Side-chain replacements in an antibody Fv against 4a-hydroxytetrahydrobiopterin dehydratase

The surface that this antibody Fv covered on bacterial 4a-hydroxytetrahydrobiopterin dehydratase was largely helical and rich in charged side chains. All structures and outcomes described here were computed, and none was tested in the laboratory.

Target sequence: MWKEENNALERTYEFKTFVAAIAFMVNAAMYIDQMNHHPEWMNVYNKVIVKLQSHDAGNTVTEKDRELAKVLDKVYEEVMAK

Starting Fv: VH: QVQLQESGPGLVKPSETLSLTCTVSGFSDGSYDYHWVRQAPGKGLEWLGVIWSGRGKSYNTPFTSRLTISVDTSKNQFSLKLSSVTAADTAVYYCAREDDDAFEHWGQGTLVTVSS VL: EIVLTQSPDFQSVTPKEKVTITCRASQSVLDFLHWYQQKPDQSPKLLIKHASTLESGIPSRFSGSGSGTDFTLTINSLEAEDAATYYCQQDIRSPYTFGQGTKLEIK

Co-folded model of the target and the binder:
Amino acid sequence: MWKEENNALERTYEFKTFVAAIAFMVNAAMYIDQMNHHPEWMNVYNKVIVKLQSHDAGNTVTEKDRELAKVLDKVYEEVMAK
Amino acid sequence: QVQLQESGPGLVKPSETLSLTCTVSGFSDGSYDYHWVRQAPGKGLEWLGVIWSGRGKSYNTPFTSRLTISVDTSKNQFSLKLSSVTAADTAVYYCAREDDDAFEHWGQGTLVTVSS
Amino acid sequence: EIVLTQSPDFQSVTPKEKVTITCRASQSVLDFLHWYQQKPDQSPKLLIKHASTLESGIPSRFSGSGSGTDFTLTINSLEAEDAATYYCQQDIRSPYTFGQGTKLEIK
Repeated sequence: MWKEENNALERTYEFKTFVAAIAFMVNAAMYIDQMNHHPEWMNVYNKVIVKLQSHDAGNTVTEKDRELAKVLDKVYEEVMAK
Repeated sequence: QVQLQESGPGLVKPSETLSLTCTVSGFSDGSYDYHWVRQAPGKGLEWLGVIWSGRGKSYNTPFTSRLTISVDTSKNQFSLKLSSVTAADTAVYYCAREDDDAFEHWGQGTLVTVSS
Repeated sequence: EIVLTQSPDFQSVTPKEKVTITCRASQSVLDFLHWYQQKPDQSPKLLIKHASTLESGIPSRFSGSGSGTDFTLTINSLEAEDAATYYCQQDIRSPYTFGQGTKLEIK
């Protein structure tokens, strides 16, 4: 579930394996590139820690951040279903 | 068991402000997004806007200058104000809740007629 | 803005027949395409979300398919109670939009 705090949307995704975490990031990257809206995110073993905000809007949450959150959740569900 | 109920005046004069309230009952914890959708008589559905769980707002393009959506969490209510109404704003107005994408919960709708 | 175009606008149908309604998006919506049923004087009711996921309590005769720009709602054996107007809706990108609706009537 996404938390909205400190002018950002934050979520940590947890996977069964490191490879699944990497697969999530790679699959998500395709949509991120098409949207031209990039998360601040990092991988720590089987987790991907994500922060969404728009720096060009004064570090606030915009509609692009909300769209990306939806896409990331969908990619996560697809990866976890395999 | 969430229930949404629209309330407000059914008749509004042209050039005035249409004001509606959606009361949320059953279970609510403020983690959801709340939308307004309207439907002119005999026409299709038109999305008006949303108040996000973090209290950000998004409005449909034609309404950006006339529409205000707000929330009163102490009363489990969110509201719609549409200024400078004309006959074209006559419609059934629905409030809806988005749980996980899509509108899973809808109010019963309230008809607002704009007439002299 | 993403325009959703449904086909047909209206269809008179016989009970127990298969019905297919299409929705075409002007831009890809991935699978963020949802279907609603609205009976006269009632609120819309969510049938299918994410193109193909049937909502709890919706009869299995309803199904959805598609992704990207082309989507289909299918009623495999129409019942009299299915007479209604059907709408597709996208929520990948604001502003959220609905199709113009498809009205089904019983012959």

Numbering runs sequentially along each chain. Binder residues are marked VH or VL, and unmarked residues belong to the target. At the start, Lys70 formed salt bridges with VH Glu98, VH Asp101 and VL Asp91, while VH Trp52 lay against Arg66. Each step was built on and compared with the reference, the best design up to that point.

The first step, VH Gly56Ala/VL Leu30Ile, replaced a CDR-H2 glycine that grazed Arg66 and a CDR-L1 leucine that rested on Tyr31. It came out far behind in the prediction. The variant had no reliable placement on the target, so contacts could not show which replacement was responsible.

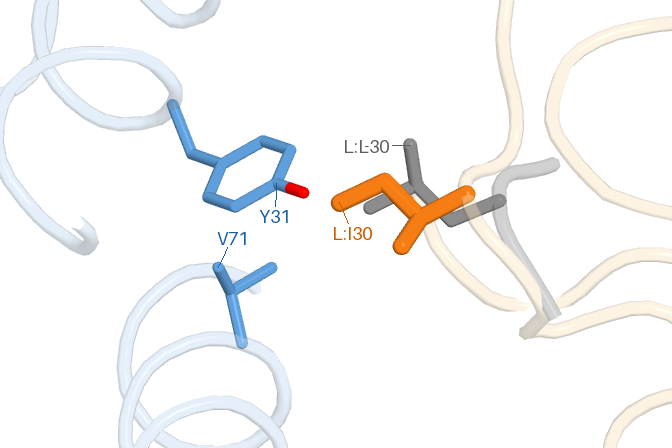
VL Leu30Ile is shown with the old side chain in gray, the new one in orange, and target Tyr31 and Val71 in blue. Dashes in these pictures mark polar contacts in a single prediction; some don't hold up in repeat predictions, and the text doesn't count them.

VL Asp31Phe/Phe32Tyr changed two CDR-L1 neighbors, an aspartate salt-bridged to Lys74 and a phenylalanine lying against Lys70 and Lys74. The prediction put this pair well behind, with no dependable binding mode. Losing the charge partner of Lys74 may have contributed, although the added hydroxyl next door could also have mattered.

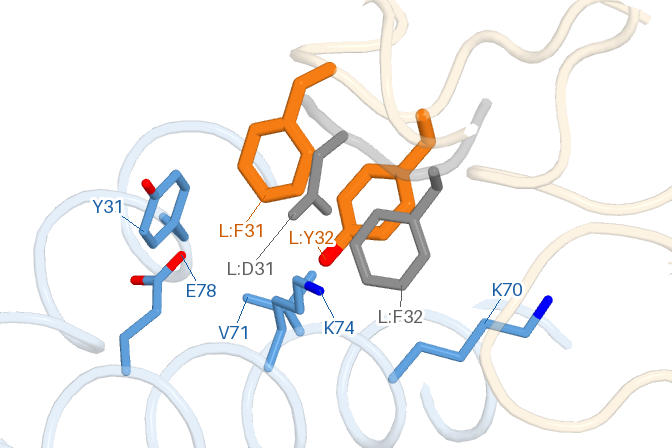
VL Asp31Phe/Phe32Tyr is shown among target Tyr31, Lys70, Val71, Lys74 and Glu78.

In CDR-H2, VH Ser58Asn exchanged a hydroxyl that hydrogen-bonded to Glu63 for an amide. This variant came out behind, and its position on the target was uncertain. Asparagine can also donate a hydrogen bond, but its greater reach perhaps fitted the spacing less well.

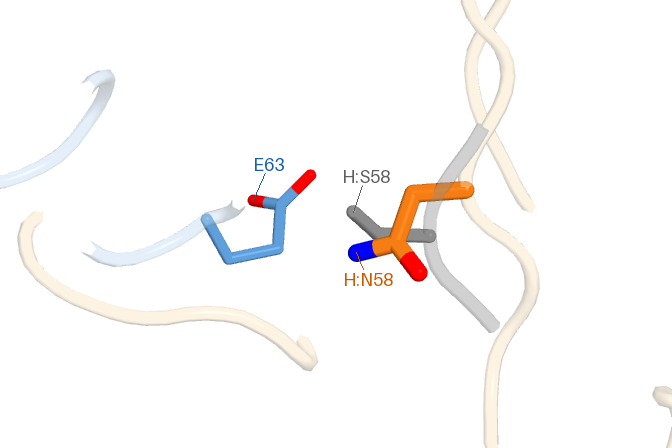
VH Ser58Asn appears beside target Glu63.

VL Asp91Ser, in CDR-L3, removed one of the carboxylates paired with Lys70. It came out ahead in the prediction and became the reference. The serine made a backbone hydrogen bond with Lys70, and VL Tyr96 gained a hydrogen bond to the same lysine, while VL Asp31 lost some packing against Lys74. Since Lys70 already had acidic partners in VH, another carboxylate probably cost more in desolvation and repulsion than its salt bridge returned.

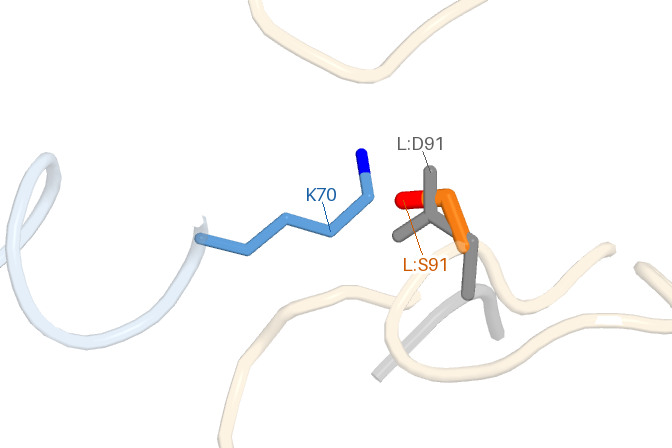
VL Asp91Ser is drawn with target Lys70.

VH Arg55Lys/Gly56Tyr altered CDR-H2, where the arginine had no lasting contact and the glycine only brushed Glu4 and Arg66. The pair came out far ahead and joined VL Ser91 in the reference. VH Lys55 formed a salt bridge with Glu4 and a hydrogen bond with Asn7. VH Tyr56 hydrogen-bonded to both and laid its ring against Glu4 and Val61. Nearby, VH Trp52 gained packing with Leu9 and Val61, and VH Asp33 paired with Arg66, although the contacts of VH Glu98 with Lys70 and VL Leu30 with Tyr31 fell away. Together, the replacements seem to have anchored the loop on strand and loop residues beside the helical surface.

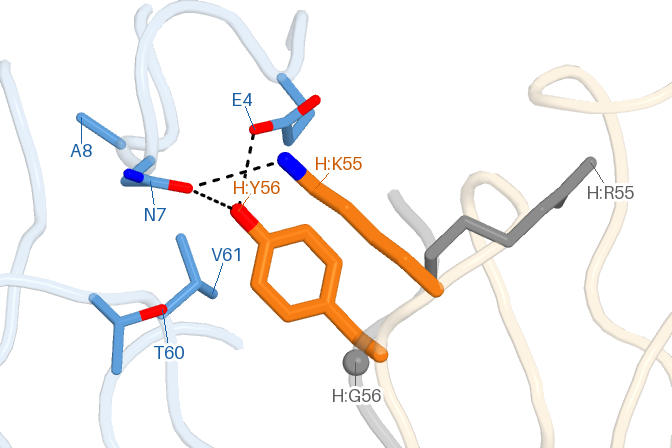
VH Arg55Lys/Gly56Tyr is shown with target Glu4, Asn7, Ala8, Thr60 and Val61.

VL Asp31Asn/Ser91Asn put amides in place of the aspartate paired with Lys74 and the serine bonded to Lys70. In the prediction it fell behind. VL Asn91 kept the backbone hydrogen bond, whereas VL Asn31 touched Lys74 without a salt bridge. The missing charge was the likelier cause, though the two replacements were not separated.

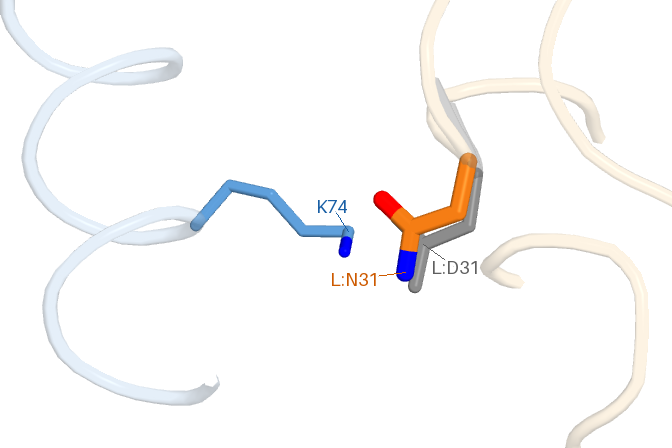
VL Asp31Asn appears next to target Lys74.

VH Lys55Gly removed the side chain that engaged Glu4 and Asn7. The result lay far behind the reference. Glycine made no lasting contact, VH Trp52 left Leu9 and Val61, and VH Asp33 lost Arg66. The lysine therefore appeared to hold the surrounding loops in place, which VH Tyr56 did not manage alone.

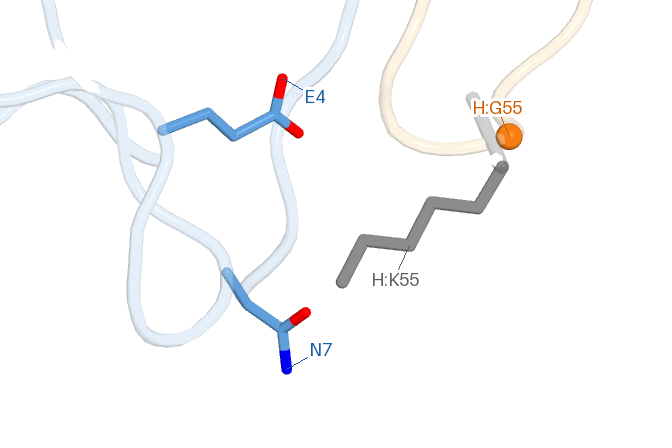
VH Lys55Gly is drawn with target Glu4 and Asn7.

VH Glu98His/VL Phe32Met replaced a CDR-H3 glutamate that now only skimmed Lys70 and the ring lying against Lys70 and Lys74. It came out behind by a wide margin. Methionine still touched both lysines, but histidine found no steady partner and the Fv shifted. VH Lys55 lost its salt bridge with Glu4, and VH Asp33 moved close to the similarly charged Glu63. That rearrangement plausibly explained the result, whichever replacement set it off.

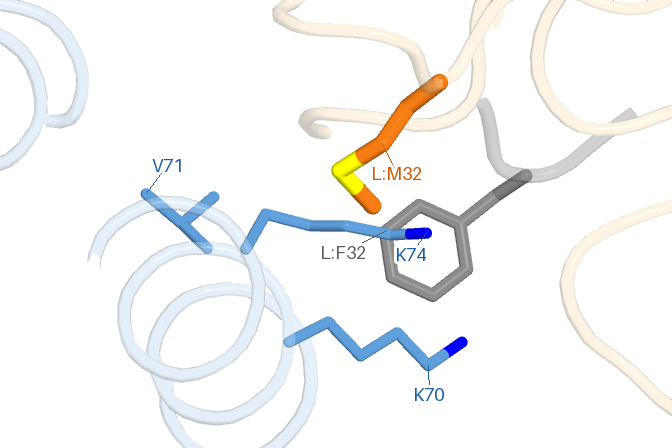
VL Phe32Met is shown with target Lys70, Val71 and Lys74.

VH Tyr56Val substituted a short, branched side chain for the ring that contacted Glu4, Asn7 and Val61. The prediction placed it far behind. The Fv moved, with valine settling against Thr62 and Glu63, VH Trp52 leaving Leu9 and Val61, and VH Lys55 losing its salt bridge. Valine presumably lacked both the reach and the hydroxyl to span this patch, so the lysine and tyrosine seemed to depend on each other.

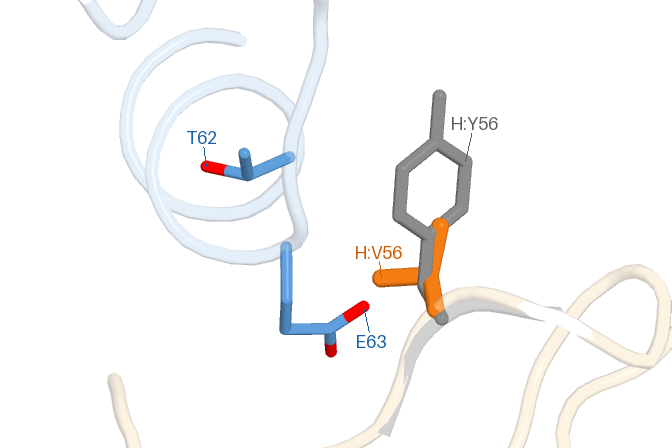
VH Tyr56Val appears with target Thr62 and Glu63.

VH Lys55Gln/VL Arg93Thr changed the lysine paired with Glu4 and a CDR-L3 arginine that lay along Glu67 and formed a salt bridge with it. This variant trailed far behind and could not be placed with confidence. Each replacement removed a positive charge facing a target glutamate, so either or both may have been costly.

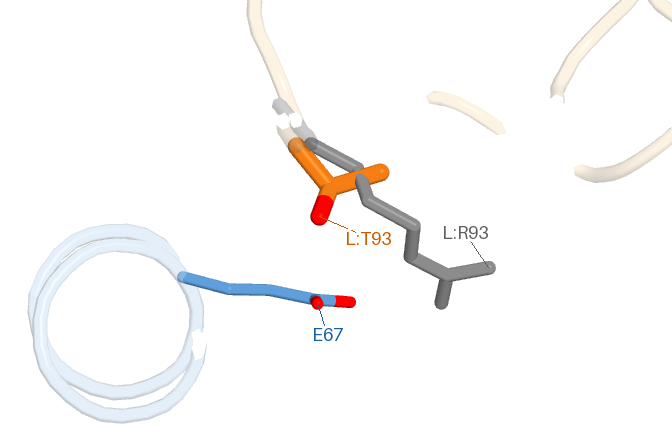
VL Arg93Thr is drawn beside target Glu67.

VL Ser91Asp put aspartate back where serine made its backbone hydrogen bond with Lys70. It came out far behind in the prediction, with no trustworthy arrangement of the complex. This supported the inference that a carboxylate was poorly accommodated here, even beside a target lysine.

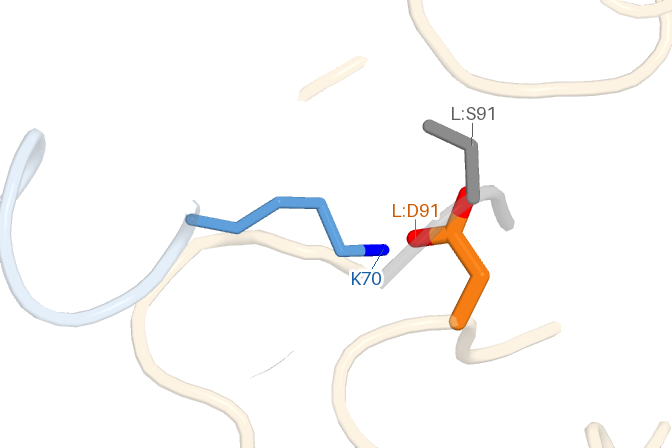
VL Ser91Asp is shown next to target Lys70.

VH Ser53Arg/VL Phe32Asp replaced a CDR-H2 serine that lightly touched Glu4 and the ring against Lys70 and Lys74. The pair finished well behind, without a reliable pose. Both new charges looked complementary to the target, but aspartate may have sacrificed packing against the lysines' hydrocarbon stems, and arginine may have crowded CDR-H2.

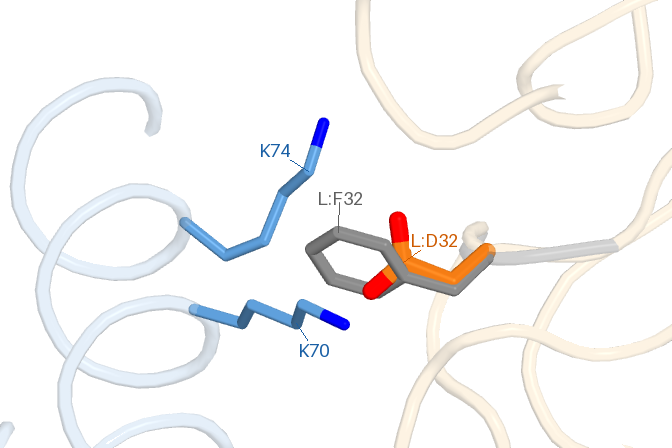
VL Phe32Asp appears with target Lys70 and Lys74.

VH Ser53Arg/VL Phe32Glu changed the same serine near Glu4 and put a longer acid in place of the ring against the two lysines. It too came out far behind, and its placement was unresolved. Extra reach did not rescue the pair, though the shared arginine prevented assigning the loss to either acid.

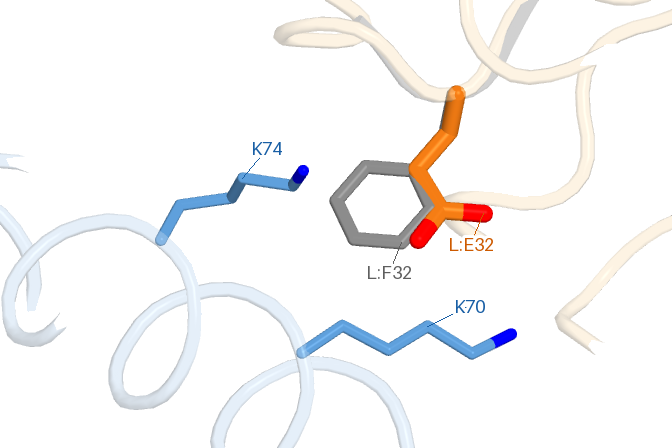
VL Phe32Glu is drawn with target Lys70 and Lys74.

VL Arg93Tyr traded the salt-bridge partner of Glu67 for a neutral aromatic residue. In the prediction it fell far behind. Tyrosine rested against Met35 and Glu67, while across the interface VH Trp52 slid from Leu9 and Val61 to Thr62 and Glu63, and VH Lys55 lost Asn7. The added packing apparently could not replace a charge pair that helped orient the whole Fv.

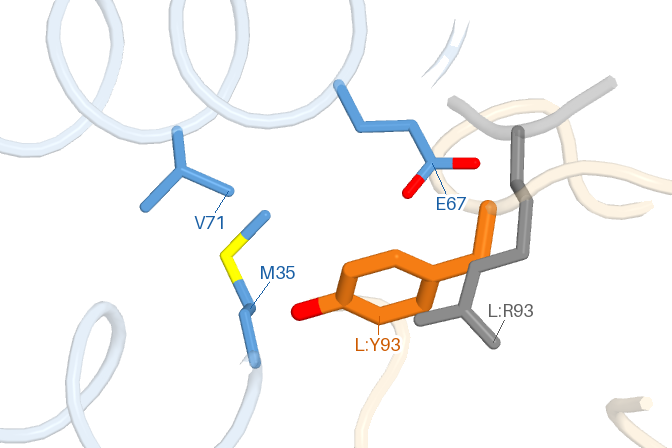
VL Arg93Tyr is shown among target Met35, Glu67 and Val71.

VL Arg93Tyr/Ser94Lys altered both the arginine on Glu67 and the adjacent serine, which touched Glu63. This combination came out a long way behind and gave no convincing complex. A lysine might have paired with a nearby target glutamate, but it seemingly did not compensate for the missing arginine.

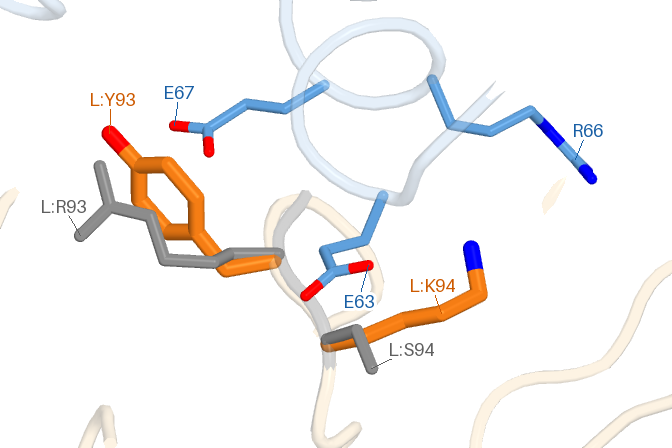
VL Arg93Tyr/Ser94Lys appears with target Glu63, Arg66 and Glu67.

VH Glu98Tyr/VL Arg93Tyr introduced tyrosines for the glutamate at the edge of Lys70 and the arginine paired with Glu67. The prediction left it far behind, with no reliable contacts to inspect. The VL replacement had been damaging by itself, so the effect of VH Tyr98 remained unknown.

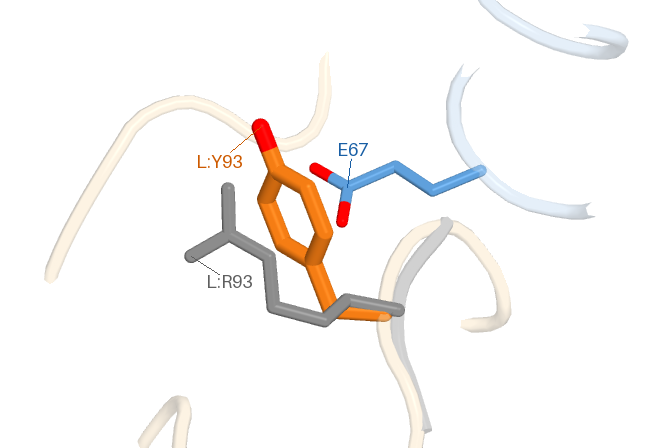
VL Arg93Tyr is drawn next to target Glu67.

VL Asp31Ser shortened and neutralized the side chain that lay against Lys74 and formed a salt bridge with it. It came out behind the reference. Serine hydrogen-bonded to Lys74, and VL Leu30 regained Tyr31, but VL Ile92 lost its packing with Lys70. As with asparagine here, a neutral polar contact seemed an incomplete substitute for the charge.

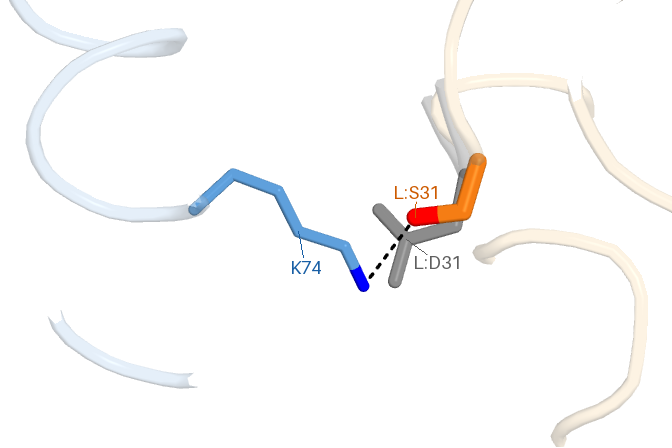
VL Asp31Ser is shown beside target Lys74.

VH Asp99Glu lengthened a CDR-H3 acid that had no lasting contact with the target. It came out about level in the prediction, and the reference was kept. Glutamate found no partner either, which probably explained why the extra methylene mattered so little.

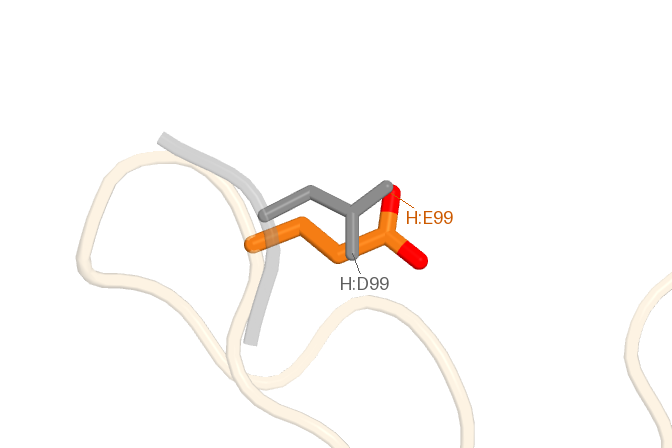
VH Asp99Glu is shown with no target residue near enough to draw.

The best design overall carried VH Arg55Lys/Gly56Tyr and VL Asp91Ser. It came out far ahead of the start in the prediction, and its interface was modelled with moderate confidence.

Final Fv: VH: QVQLQESGPGLVKPSETLSLTCTVSGFSDGSYDYHWVRQAPGKGLEWLGVIWSGKYKSYNTPFTSRLTISVDTSKNQFSLKLSSVTAADTAVYYCAREDDDAFEHWGQGTLVTVSS VL: EIVLTQSPDFQSVTPKEKVTITCRASQSVLDFLHWYQQKPDQSPKLLIKHASTLESGIPSRFSGSGSGTDFTLTINSLEAEDAATYYCQQSIRSPYTFGQGTKLEIK

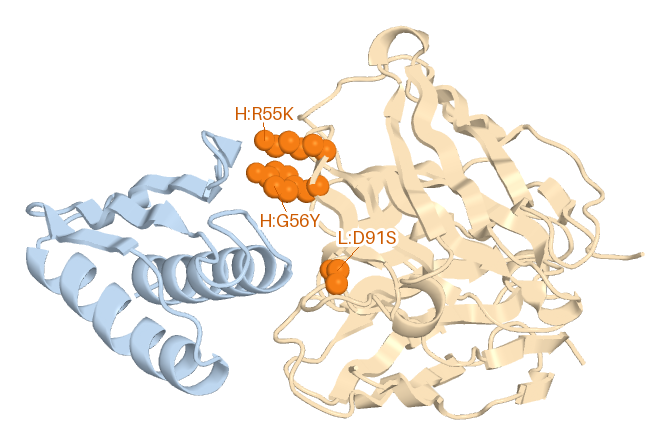
The final complex is shown with the target in pale blue, the binder in pale orange, and side chains that differ from the start as orange spheres.

Against this target, the predictions favored a binder that held both the charged helical surface and the patch beside it. On that patch, they favored a positive VH Lys55 together with an aromatic, hydrogen-bonding VH Tyr56 at Glu4 and Asn7, supported by VH Trp52 against Leu9 and Val61. Along the helical surface, they favored arginine at VL 93 for Glu67, an acid at VL 31 for Lys74, and a small neutral residue at VL 91 near Lys70. VH Ser58 was preferred to asparagine, and VL Phe32 seemed worth keeping, although it was never replaced alone. The changes to avoid were shrinking either VH Lys55 or VH Tyr56, neutralizing the partners of Glu67 and Lys74, and adding a carboxylate at VL 91.